Researcher: How does a small helical binder cover a surface that mixes greasy side chains with charges and exposed backbone, without stranding a polar group? The target is a DUF493 domain-containing protein from Flavobacteriales.

Target sequence: MDKKGNDFYNKLKESLLETTVFPTDYMYKFIIPNNLEQKQQLNHIFNFEGAVIKTNPSKSGKFISFTILQKEKSADAIIEKYQLVSKIKNVISL

Starting minibinder: MTKKELKKKIDELQEEIIEIMKKIYSKDLVDFTEEVFEESEENAKNNLPVYIIMLEKLLEKFEEEEAALNQ

Predicted starting complex, target first:
């Protein structure tokens, strides 16, 4: 499967435009290894003002989920967030 | 497509994602991912393209690991 993200992000944008009226509160969910570097990378990407960030560690403590509720003005803003997050090592986007 | 058909596709993708993860990740991570999928119900239909990306990345990783095991 080709890793050309452009076609995929175009499909995501189409889906958002069909289902969402902007501005909207958009909910992101991610799983990362529970370490400081990756937690800092996620926090850096998301604006703390206006963002509600909740975390839930796995039972073992080795992984942590982030639930991020952020008011987004456009589909492009959401796509940019997924593109930035995709650069974080070992992230699972849900 | 209808919202019902979209929800069904999302459920199918989640199941496929979990089955592939079982082959390459620890039970700990797999179980945790299932827990998170249950929590995501309100946004499930908006996440279809995100799950497709996740599935594509997982298939790629699985193929790499399977090729290594057959060496």
């Amino acid at each position: 499967m080709d890793k050309k993200g452009n076609d995929f992000y175009n499909k995501l944008k189409e889906s958002l435009l069909e289902t969402t009226v902007f501005p909207t509160d958009y909910m992101y969910k991610f799983i990362i290894p529970n370490n400081l570097e990756q937690k800092q990378q996620l926090n850096h990407i998301f604006n703390f003002e206006g963002a509600v960030i909740k975390t839930n560690p796995s039972k073992s403590g080795k992984f942590i989920s982030f639930t991020i509720l952020q008011k987004e003005k456009s589909a492009d803003a959401i796509i940019e967030k997924y593109q930035l997050v995709s650069k974080i090592k070992n992230v699972i986007s849900l | 497509m209808t919202k019902k058909e979209l929800k069904k596709k999302i459920d199918e993708l989640q199941e496929e994602i979990i089955e592939i993860m079982k082959k390459i990740y620890s039970k700990d991570l797999v179980d945790f991912t299932e827990e998170v999928f249950e929590e995501s119900e309100e946004n499930a239909k908006n996440n279809l393209p995100v799950y497709i990306i996740m599935l594509e990345k997982l298939l790629e990783k699985f193929e790499e690991e399977e090729a290594a095991l057959n060496q």

Modeller: The binder's second helix lies across the target's strands, and its third reaches a target helix and the chain's end. Every structure and outcome here is a computed prediction about the interface, not a measurement.

Researcher: What does N47F/V50I do to the binder?

Modeller: It ranks level with the start, which remains the working design. Like the asparagine, F47 only grazes the target. I50 trades target S93 for L12, so the extra bulk mostly redistributes contact.

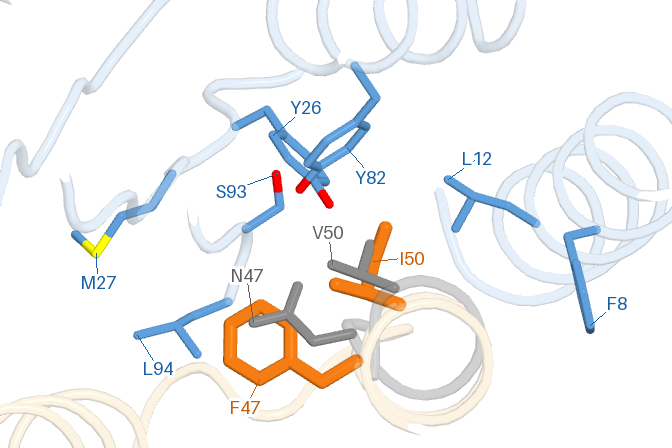
N47F/V50I near target L12, M27 and L94, with old side chains gray, new ones orange and target residues blue. In every panel, a dashed line is a polar contact in that particular model; the description keeps to bonds found in a majority of the models.

Researcher: And D28E/N47H?

Modeller: Predicted binding is essentially unchanged, so neither stays. The longer acid keeps its hydrogen bond to target S60. H47 newly touches target Y26 and hydrogen-bonds to the backbone of M27 and L94, without a net benefit.

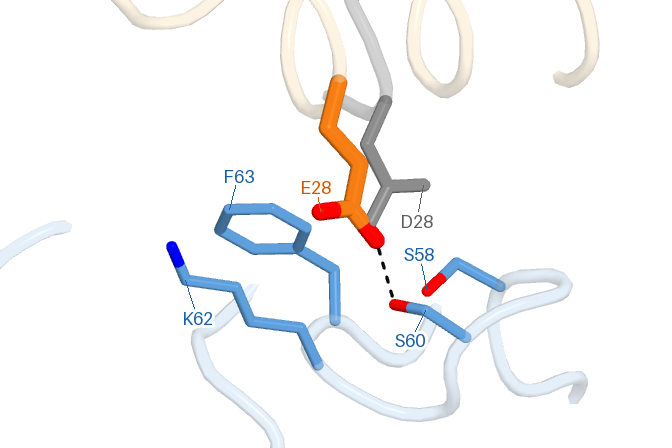
D28E beside target S60 and F63.

Researcher: How does Y25S/N43D/F62K fare?

Modeller: It ranks far lower and is dropped. No reliable binding arrangement emerges. Of the original residues, only N43 consistently touches the target, hydrogen-bonding to M27's backbone, but this round cannot single out a cause.

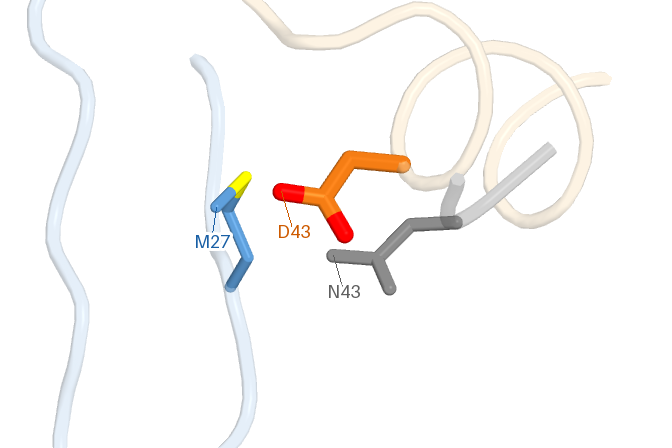
N43D by target M27, overlaid on the earlier pose.

Researcher: What about K57R/E60K?

Modeller: The ranking holds steady, and we keep the start. R57 reaches target F8, which the lysine does not, while position 60 stays out of contact.

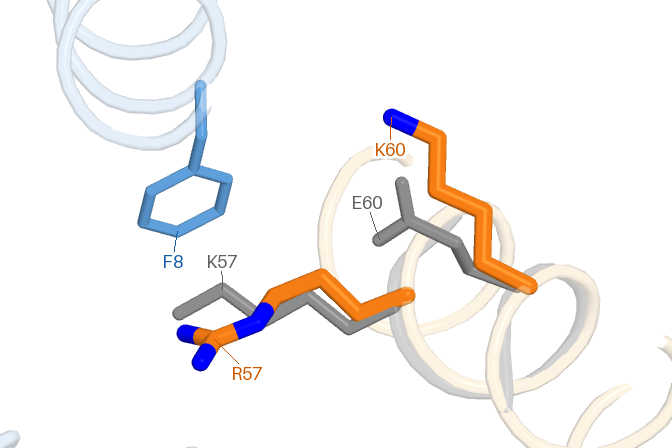
K57R/E60K near target F8, with the old binder overlaid on the new pose.

Researcher: And F32Y/V50I/I53F?

Modeller: These leave predicted binding about the same and are set aside. Y32 keeps the ring's contacts around target I31 and F63, adding hydrogen bonds to N56 and S65. F53 spreads from target F8 to Y9 and L12. New hydrogen bonds may merely repay the cost of displacing water.

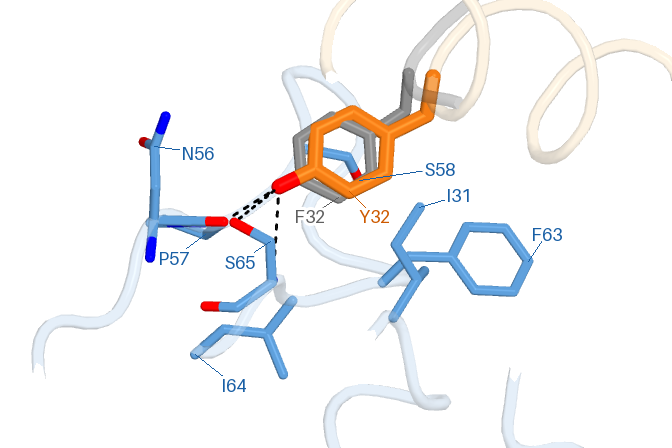
F32Y among target I31, N56, F63 and S65.

Researcher: What happens with F32H/N43D/I53V?

Modeller: It ties with the start, so nothing carries forward. H32 exchanges packing against target P57, F63 and I64 for hydrogen bonds to N56 and S65. V53 still touches target F8. D43 loses its backbone bond, as expected of a side chain lacking a donor, yet is tolerated here.

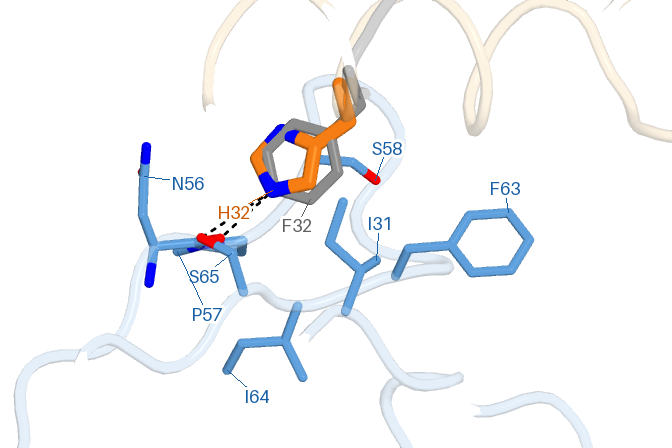
F32H among target I31, N56 and S65.

Researcher: And N47K/F62K?

Modeller: The pair is predicted to boost binding and becomes the working design. K47 lies against target L94 and hydrogen-bonds to the backbone of M27 and L94, where a long, flexible donor plausibly fits well. But H47 bonds to the same residues without a gain, and K62, though out of contact, may contribute.

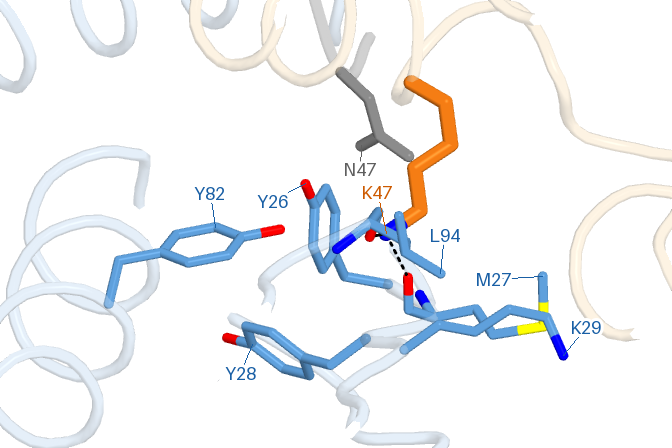
N47K beside target M27 and L94.

Researcher: What does E35K/E39D/K47M do?

Modeller: It ranks lower and is discarded. M47 still touches target L94 but cannot donate lysine's hydrogen bonds. The shorter D39 loses the salt bridge to target K29, and position 35 gives up faint contacts. Either polar loss could matter.

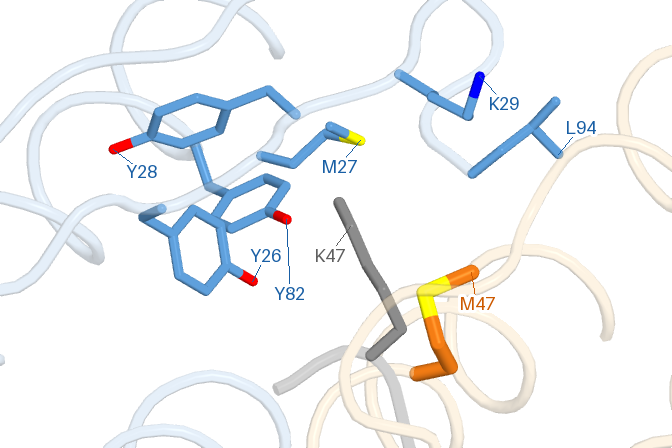
K47M beside target M27, K29 and L94.

Researcher: And D28S/E41K/K47P?

Modeller: Binding is predicted to diminish, so the working design stands. S28 loses the hydrogen bond to target S60, and P47 loses lysine's contacts altogether. Position 41 touches nothing either way.

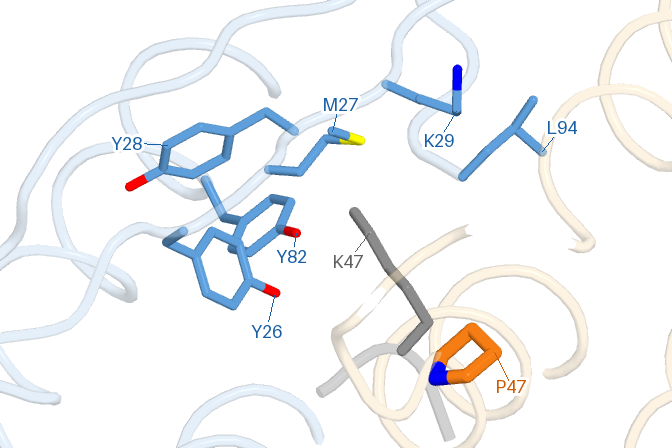
K47P near target M27 and L94.

Researcher: How about L6Q/F32H/K45E?

Modeller: The rank barely moves, and we leave these behind. H32 again swaps some packing for hydrogen bonds, while binder D28 leaves target F63 and gains bonds along the S58 to S60 loop, perhaps compensating. Positions 6 and 45 have little or no contact to lose.

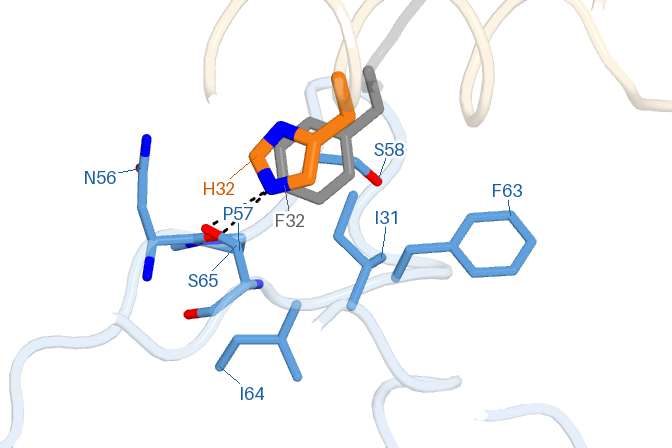
F32H near target N56, S58 and S65.

Researcher: And D28S/K47L/V50L?

Modeller: This ranks below the working design and is dropped. L50 adds contact with target L12 and Y82, but S28 again lacks the bond to S60, and L47 only brushes L94. The added packing apparently cannot offset those losses.

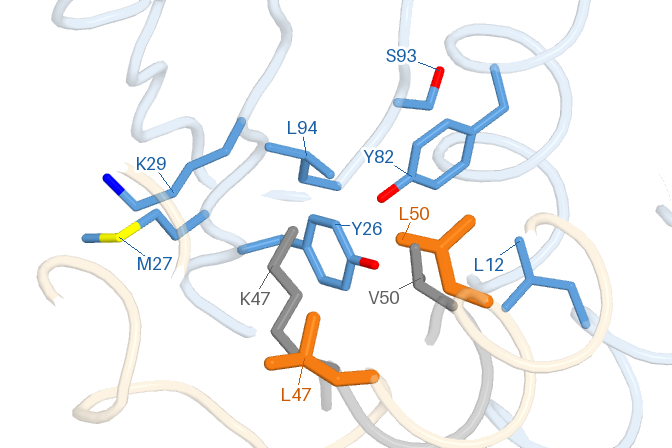
K47L/V50L near target L12, Y82 and L94.

Researcher: What comes of S26P/K47N/K57R?

Modeller: It is predicted to diminish binding, so none is kept. Asparagine at 47 no longer reaches target M27 or L94, R57 grazes Y9 instead of resting on F8, and position 26 remains out of contact. Each set that removes K47 has ranked lower, which suggests it matters, although other mutations always accompany it.

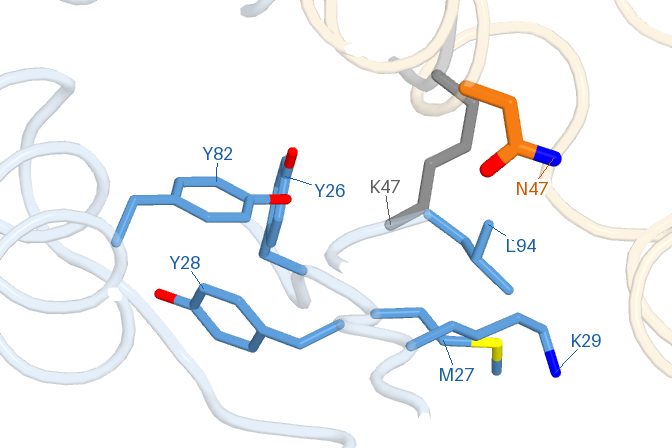
K47N near target M27 and L94.

Researcher: And E41L/I53V/K57R?

Modeller: This ranks far higher, making it the working design. V53 and R57 keep their predecessors' partners, target F8, K11 and L12 for the valine and F8 for the arginine, while L41 touches nothing. Elsewhere, binder K47 gains target T20 and Y26, and binder P49 gains T19. The binder may seat differently, but the contacts don't explain so large a gain or credit any single mutation.

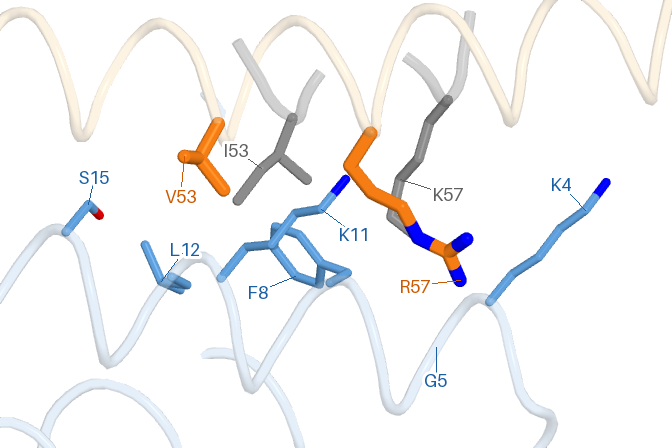
I53V/K57R beside target F8, K11 and L12.

Researcher: What about D28N/V36E/E39F?

Modeller: Predicted binding diminishes sharply, with no dependable pose, and we discard it. V36E puts a charge where valine meets target K29, I31 and L94, a largely greasy spot. E39F removes the acid paired with K29, and D28N alters S60's partner. Any of these could contribute.

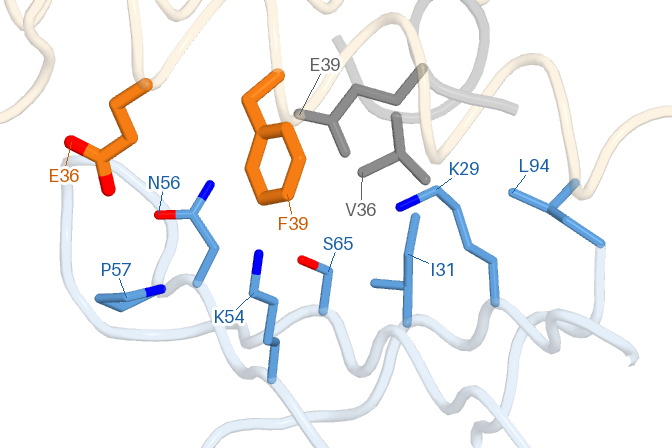
V36E/E39F near target K29, I31 and L94, overlaid on the earlier pose.

Researcher: And F32H/V50M/M54V?

Modeller: It ranks much lower and is not kept. Binder M54 spans target F8, L12, Y82, S93 and L94, whereas valine reaches only L94. M50 leaves target S15 and L16 for that patch, apparently a poor substitute. H32 makes its usual trade, tolerated earlier, so suspicion falls on the other two.

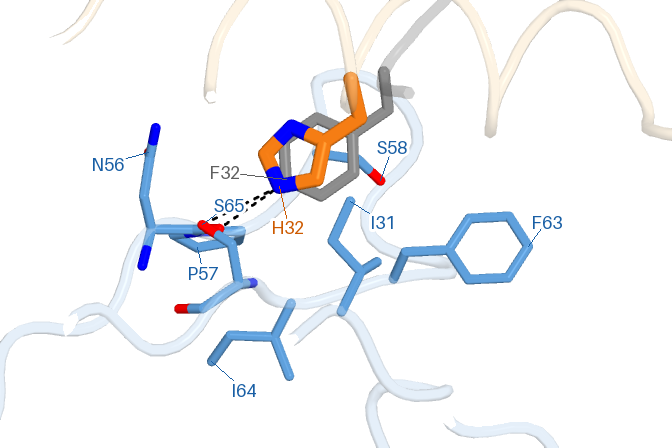
F32H among target I31, N56 and S65.

Researcher: How does F37W/R57K do?

Modeller: A large drop in binding is predicted, so the working design stays. No trustworthy pose is found. Tryptophan may crowd the place where F37 meets target L94, and lysine lacks arginine's flat group for lying against target F8, but both explanations are conjecture.

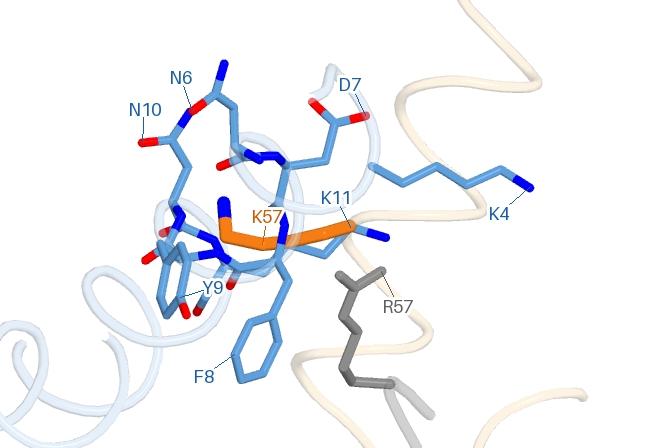
R57K near target F8, overlaid on the earlier pose.

Researcher: And R57K/E64D?

Modeller: Conservative as they look, these rank far lower and are dropped. K57 loses target F8, and D64 loses the salt bridge to target K4. Both keep their charge, so reach and shape probably matter here.

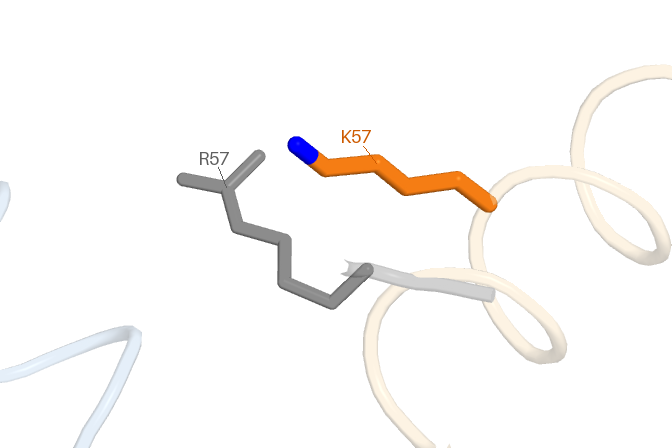
R57K, with the old binder overlaid on the new pose and no target residue close enough to draw.

Researcher: What about V53Q/M54I/E60W?

Modeller: They are predicted to diminish binding greatly and are set aside. Q53 keeps valine's partners but brings a polar amide against target F8 and L12. Branched I54 retains only target L94, W60 cannot form the salt bridge to K4, and the pose shifts. Losing methionine's reach again coincides with a large drop.

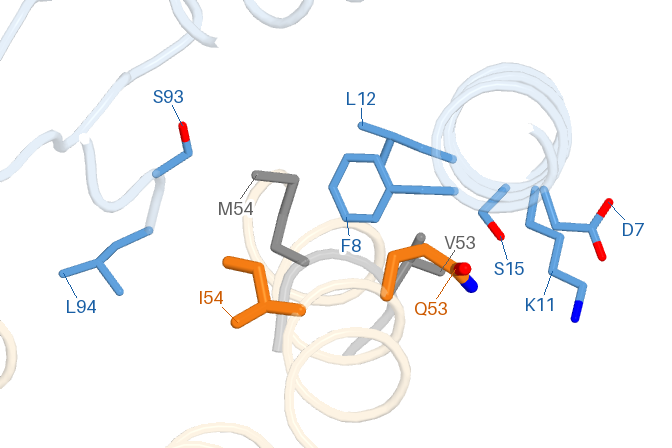
V53Q/M54I near target F8, L12 and L94.

Researcher: Which design ranks highest overall?

Modeller: The one carrying E41L/N47K/I53V/K57R/F62K, which ranks far above the start and has a confidently predicted interface.

Final sequence: MTKKELKKKIDELQEEIIEIMKKIYSKDLVDFTEEVFEESLENAKNKLPVYIVMLERLLEKKEEEEAALNQ

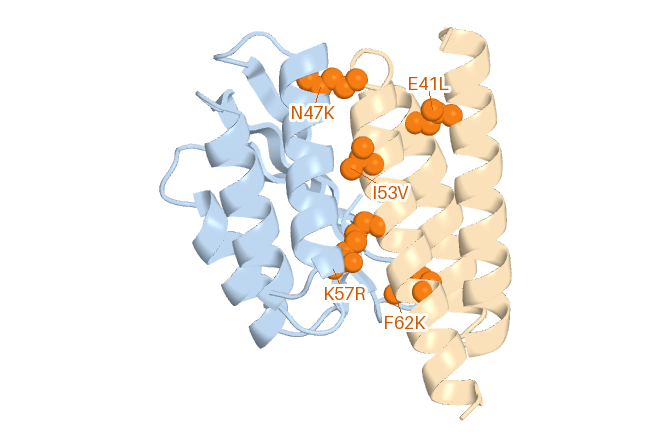
The final complex, target pale blue and binder pale orange, with side chains that differ from the start as orange spheres.

Researcher: So what does this target want from a binder?

Modeller: The predictions favor a nonpolar core with polar partners at its edges. On the binder's second helix, that means a ring at 32 against target I31 and F63, with tyrosine or histidine tolerated in some combinations, and nonpolar V36 and F37 by target L94. D28 pairs with target S60, and E39 with K29.

In the loop, they favor lysine at 47, which ends up against target T20 and Y26. On the third helix, they favor compact V53 and long, flexible M54 by target F8 and L12, R57 on F8, and glutamates at 60 and 64 reaching K4.

They argue against shortening the salt-bridging acids, replacing K47 or R57, putting a branched residue at 54, or introducing charge at 36. Because mutations come in groups, these preferences are inferences, and extra contacts alone do not reliably raise the rank.